A tryptophan on a helix offers the broadest side chain in the binding site of our target, an excisionase-family DNA binding domain protein from Caldicellulosiruptor acetigenus. The binder is a 122-residue nanobody, numbered sequentially rather than by an antibody scheme. All structures and outcomes here come from computation, not experiment.

Target: MEIINLQKQREKIKRATYNIEEIAKLLGVSYKLASKLVHSKGFPKIQIGRRILVPKDLFWDWLKTNPEIKI

Starting nanobody: QVQLVESGGGLVQAGGSLRLSCAASGRTDSINAMGWFRQAPGKERDIVAAIIRQIDSTYYADSVKGRFTISRDNAKNTVYLQMNSLKPEDTAVYYCNAIHSDKPIGDVELSWGQGTQVTVSS

Computed backbone of the complex, before any changes:
């Protein structure tokens, strides 16, 4: 595995995921509330190292089944 | 609250183009993102594209990348979906959606339009 392949994988993950700050801005809530939501059971997330990331496709699928979000 | 009105649907030949519009009214200052979902017969409603105000970014489903473009006119509180190179598999009811909230309390709601039919004939 070359360094170039790892950089391409990291770029794919960055394009394919939201971080918690982006979720907060997307939902229009504070970082604290977005973090609470992302850590909750049933919320689509993956952990890569110390970061929690939200696959974009899974987020939008989750949203269509959760028409009212109370955090 | 927020009301959404879609327009621009219709019948078009494969390879053709359509432009959908979604006009928002009501508490439009509370809107954080707007987007388009579609529902084909017998299928679930799936995301097509979204535009997110605060991170100035767009999202596209893989099936429409390079063919569809979402855009926003803030002065008119309107979001557009330019659909080019249409295929029969794009046939669906297209729903506009808005994500809106009462910051910072964390009450987040989704509003949906009534839908507009897009039919692509071969």
């Amino acid at each position: 595995m070359e360094i170039i392949n790892l950089q391409k994988q990291r770029e794919k993950i960055k394009r394919a995921t939201y971080n918690i700050e982006e979720i907060a801005k997307l939902l229009g809530v504070s970082y604290k509330l977005a973090s609470k939501l992302v850590h909750s059971k049933g919320f689509p997330k993956i952990q890569i190292g110390r970061r929690i990331l939200v696959p974009k496709d899974l987020f939008w699928d989750w949203l269509k089944t959760n028409p009212e979000i109370k955090i | 609250q927020v009301q959404l009105v879609e327009s621009g649907g219709g019948l078009v030949q494969a390879g053709g183009s359509l432009r959908l519009s979604c006009a928002a009214s009501g508490r439009t200052d509370s809107i954080n993102a707007m987007g388009w979902f579609r529902q084909a017969p017998g299928k679930e409603r799936d995301i097509v594209a979204a535009i997110i105000r605060q991170i100035d970014s767009t999202y596209y489903a893989d099936s429409v990348k390079g063919r569809f473009t979402i855009s926003r006119d803030n002065a008119k509180n309107t979001v557009y979906l330019q659909m080019n190179s249409l295929k029969p598999e794009d046939t669906a009811v297209y729903y506009c959606n808005a994500i809106h909230s009462d910051k910072p309390i964390g009450d987040v709601e989704l509003s949906w339009g009534q839908g507009t039919q897009v039919t692509v004939s071969s």

That tryptophan, the target's W60, meets the binder's I47, A50, Y59 and I99. The binder's CDR1 and CDR2 loops lie along target residues E22 to G28, while CDR3 forms backbone hydrogen bonds with the target's P67 and I69. Each trial mutates the baseline, the best design so far, beginning with this nanobody.

## Trial 1: Positions 32 and 105

Q: What do N32L in CDR1 and I105M in CDR3 do?

A: They are predicted to destabilize the complex severely. N32 hydrogen-bonds to the target's L27 backbone, which a leucine side chain cannot do, while I105 only grazes the target's L33. The variant has no reliable placement, so the cause stays uncertain.

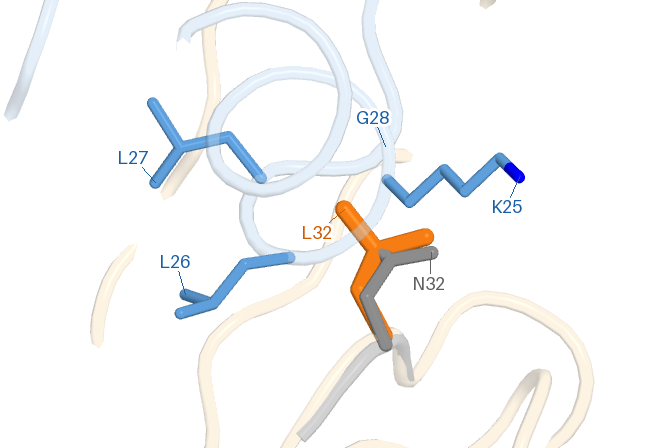
N32L, overlaid on the earlier design's pose near target K25 to G28, with the old side chain gray, the new orange and the target blue. Dashes in these pictures mark polar contacts in a single prediction; some don't hold up in repeat predictions, and the text doesn't count them.

## Trial 2: Position 99

Q: How does I99V in CDR3 fare?

A: The modelled interaction gets stronger, making this the baseline. Valine keeps the target's L27 and W60 and trades L63 for L26. The binder's A33 now reaches target L26, and its F37 reaches W60, suggesting that a smaller side chain lets the surfaces settle together.

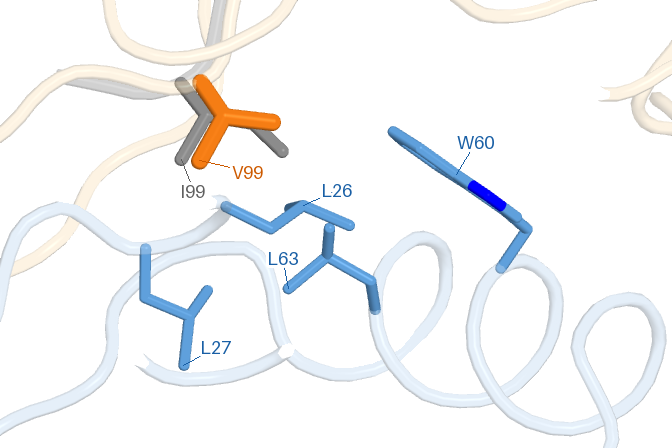
I99V with target L26, L27, W60 and L63.

## Trial 3: Positions 53, 54 and 107

Q: What about R53L and Q54E in CDR2, plus D107V in CDR3?

A: The calculation favors the trio, and all are carried forward. Position 53 makes no lasting contact either way. E54 stays against the target's K25, where negative charge may suit, and V107 rests on the target's K70, which aspartate only brushed. The binder's I52 also gains target E22 and K25. No single mutation can claim the credit.

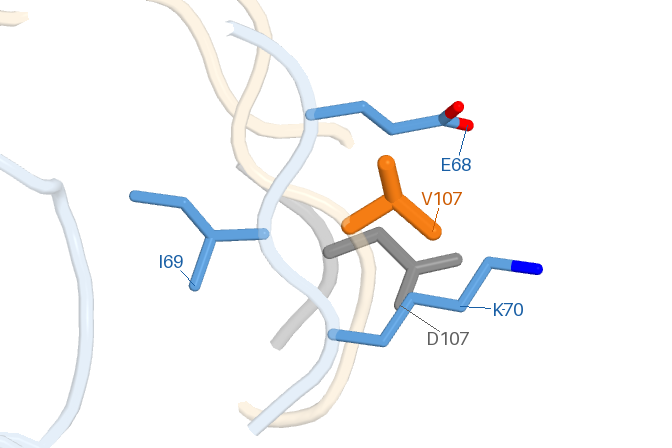
D107V with target E68, I69 and K70.

## Trial 4: Position 99

Q: What happens with V99Y?

A: The modelled interaction gets much weaker. Tyrosine touches the target's W60 and L63 but gives up L26 and L27, and the binder's F37 and L110 lose hydrophobic contacts too. The ring is probably too bulky here.

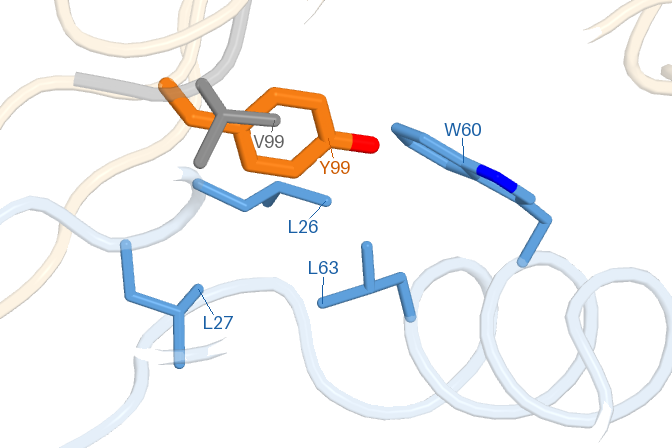
V99Y with target L26, L27, W60 and L63.

## Trial 5: Position 52

Q: Does I52L in CDR2 matter?

A: It is predicted to be highly deleterious. Isoleucine touches the target's Y18, E22, K25 and L26, whereas leucine keeps only Y18 and L26. The two are isomers, so shape is the likely issue.

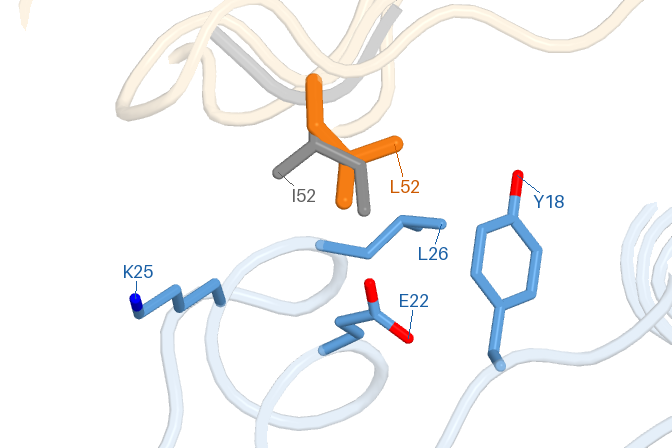
I52L with target Y18, E22, K25 and L26.

## Trial 6: Positions 107 and 109

Q: How do V107M and E109G in CDR3 compare?

A: They are predicted to be neutral, and the baseline stands. Methionine takes over valine's contact with the target's K70. Glycine removes a negative charge beside the target's E68, and the binder's G106 gains a backbone hydrogen bond with target I71, without net benefit.

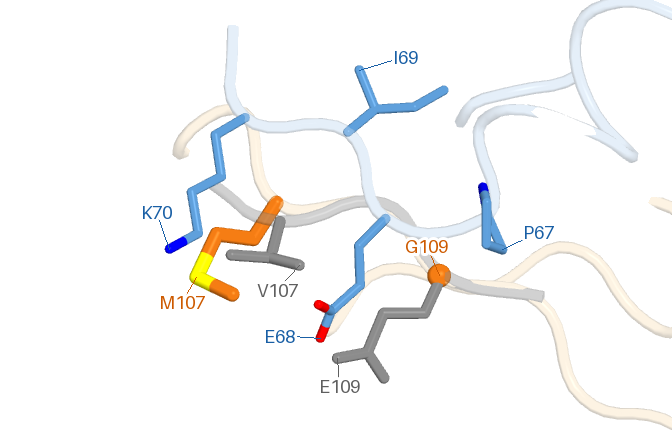
V107M and E109G with target P67 to K70.

## Trial 7: Positions 103 and 109

Q: What comes of K103L and E109R in CDR3?

A: The pair is predicted to stabilize the complex and joins the baseline. Position 103 skims the target's G28 before and after. R109 replaces a like-charge pairing with a salt bridge to the target's E68, plausibly the main gain, though it is not tested alone. The binder's G106 bonds to target I71, while its S101 loses a hydrogen bond to target G28.

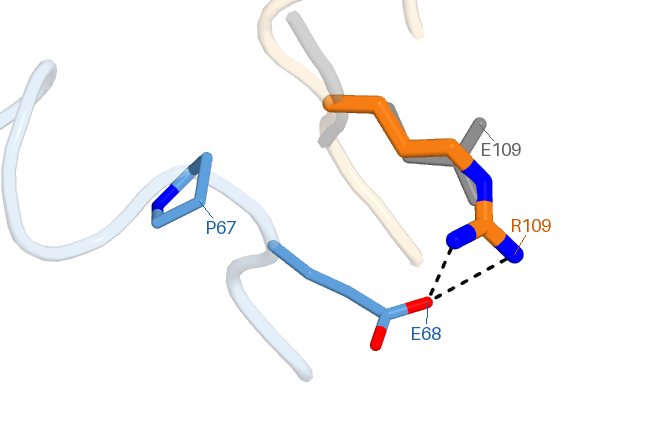
E109R with target P67 and E68.

## Trial 8: Positions 52 and 54

Q: What do I52D and E54D do?

A: The calculation disfavors them. D52 loses the target's Y18 and E22 and hardly reaches K25 or L26, while the shortened D54 lets go of K25. A carboxylate probably makes a poor substitute for isoleucine's hydrophobic surface, though either mutation may contribute.

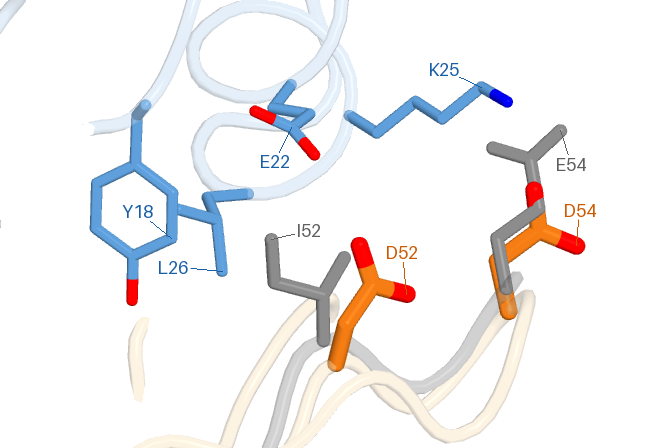
I52D and E54D with target Y18, E22, K25 and L26.

## Trial 9: Positions 54, 59 and 110

Q: How does the combination of E54R, Y59I and L110V fare?

A: The modelled interaction weakens. R54 retains little contact with the target's K25, perhaps through repulsion. In CDR2, I59 keeps the target's K56 and W60 but loses D57. In CDR3, V110 preserves leucine's contacts with the target's L63 and P67, hinting that the cost lies elsewhere.

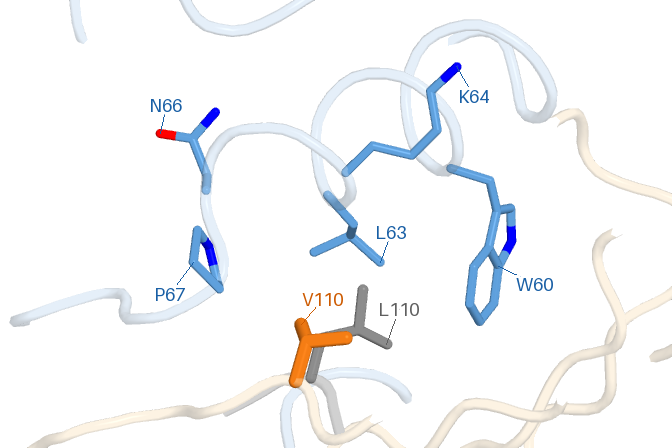
L110V with target W60, L63, K64, N66 and P67.

## Trial 10: Position 109

Q: What is the effect of R109H?

A: It is predicted to be harmless, but is not kept. Histidine still lies against the target's E68 without a salt bridge, so that bridge appears dispensable.

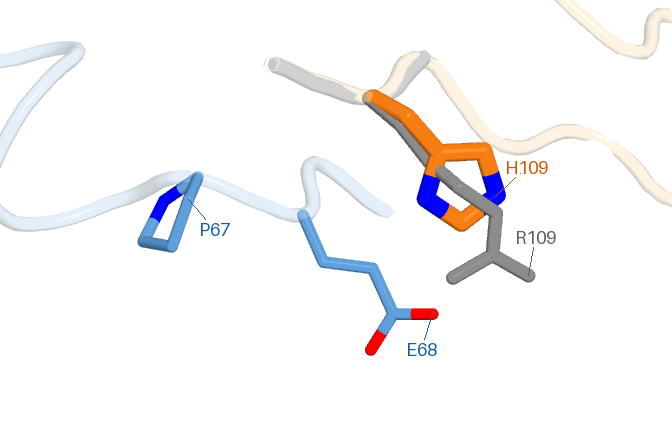
R109H with target P67 and E68.

## Trial 11: Positions 32 and 55

Q: What about N32S with I55V in CDR2?

A: The modelled interaction stays about level, so the baseline remains. Serine replaces asparagine's hydrogen bond to the target's L27 backbone with bonds to L26 and G28. Valine, like isoleucine, touches the target's K25. Both seem to preserve the original roles.

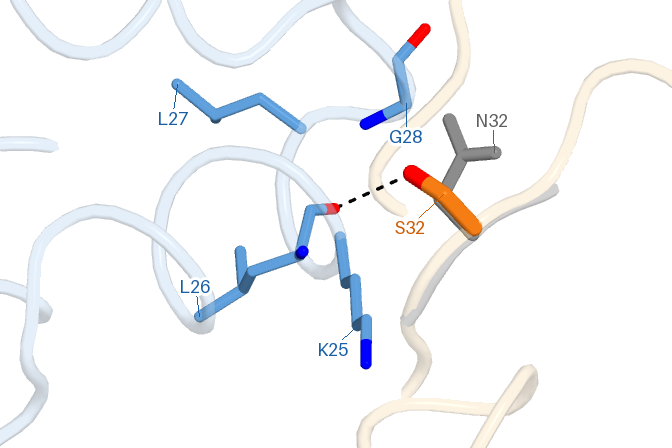
N32S with target K25 to G28.

## Trial 12: Positions 59 and 103

Q: Do Y59F and L103V change anything?

A: The calculation shows no clear preference, and neither is kept. Phenylalanine matches tyrosine's contacts with the target's K56, D57 and W60, suggesting the hydroxyl adds little. V103 loses only a faint touch on the target's G28.

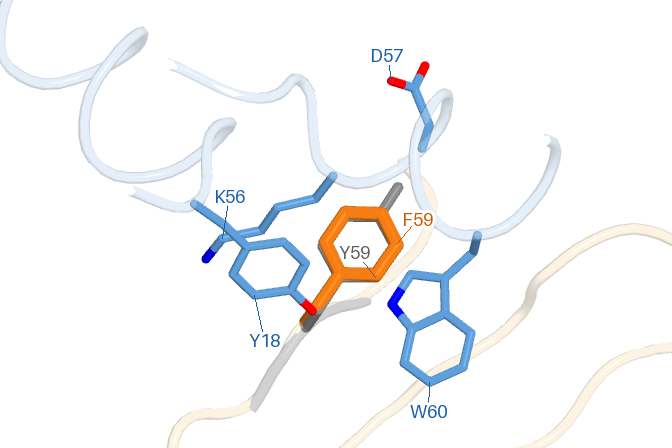
Y59F with target Y18, K56, D57 and W60.

## Trial 13: Position 52

Q: How does I52T fare?

A: It is predicted to be harmful. Threonine holds the target's K25 and L26 but loses Y18 and E22, and the binder's R109 parts from target E68. Threonine branches like isoleucine but is probably too short and polar to replace it.

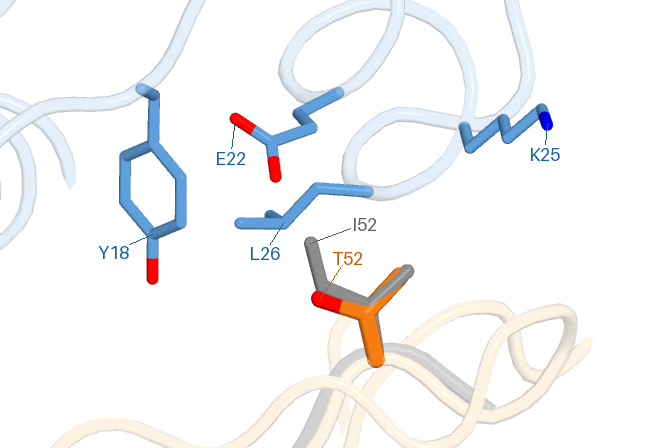
I52T with target Y18, E22, K25 and L26.

## Trial 14: Positions 32 and 99

Q: What happens with N32D and V99L?

A: They are predicted to destabilize the complex. Aspartate lacks asparagine's donor group and loses the hydrogen bond to the target's L27. Leucine adds the target's F59 and L63 to valine's contacts, but may crowd the site. Their effects cannot be separated.

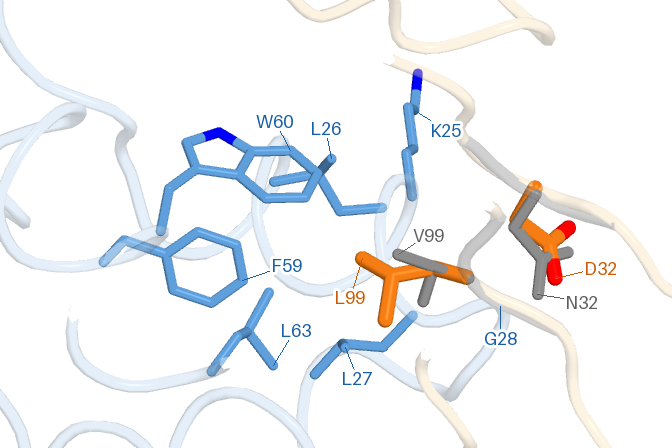
V99L and N32D with target K25 to G28, F59, W60 and L63.

## Trial 15: Positions 109 and 110

Q: What do R109V and L110E do?

A: The calculation strongly disfavors them. V109 touches the target's E68 without a salt bridge. E110 stays by the target's L63 but loses both side-chain contact and the backbone hydrogen bond with P67. Since histidine is tolerated at 109, placing charge at hydrophobic position 110 is the likelier cause.

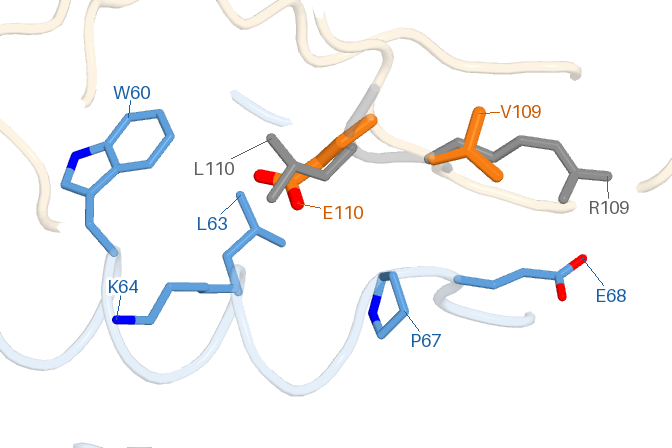
L110E and R109V with target W60, L63, K64, P67 and E68.

## Trial 16: Position 101

Q: What is the effect of S101L in CDR3?

A: It is predicted to be neutral and is not kept. Serine skirts the target's L27 and G28, and leucine just as lightly meets G28 and I71. The binder's N32 loses its hydrogen bond to target L27, while its V107 gains contact with target K70.

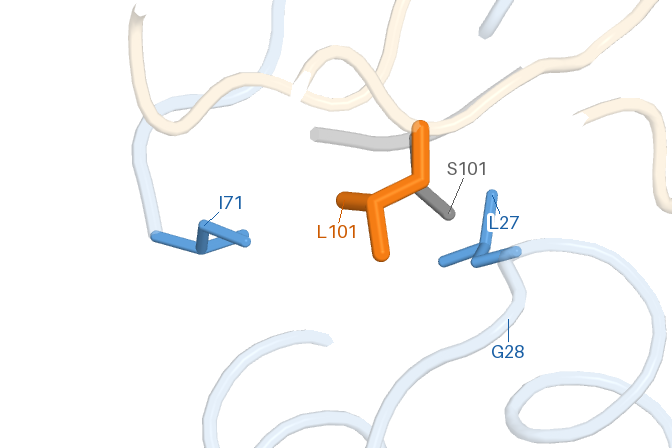
S101L with target L27, G28 and I71.

## What this target wants

The best design comes from trial 7 and carries R53L, Q54E, I99V, K103L, D107V and E109R. Its modelled interaction is far stronger than the starting nanobody's, with a confidently predicted interface.

Final nanobody: QVQLVESGGGLVQAGGSLRLSCAASGRTDSINAMGWFRQAPGKERDIVAAIILEIDSTYYADSVKGRFTISRDNAKNTVYLQMNSLKPEDTAVYYCNAVHSDLPIGVVRLSWGQGTQVTVSS

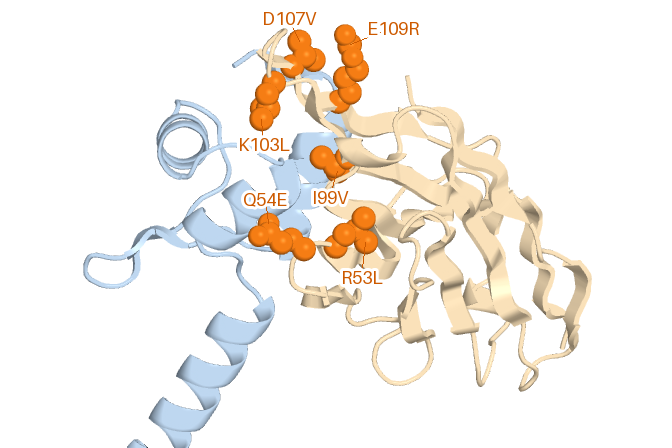
The final complex, with the target pale blue, the binder pale orange and mutated side chains as orange spheres.

The predictions favor well-fitted hydrophobic side chains at the core: valine at binder position 99 against the target's L26, L27 and W60, and isoleucine at 52 against its Y18, E22, K25 and L26. The binder's F37, I47, A50 and an aromatic ring at 59 complete the cover over W60, while L110 covers the target's L63 and P67.

Around that core, the best model has CDR3 backbone hydrogen bonds to the target's P67, I69 and I71, and a salt bridge from binder E44 to target K64. The predictions lean toward a small hydrogen-bond donor at binder position 32, glutamate at 54, and arginine or histidine at 109. They argue against bulk at 99, reshaping or adding polarity at 52 and, less certainly, negative charge at 109 or 110.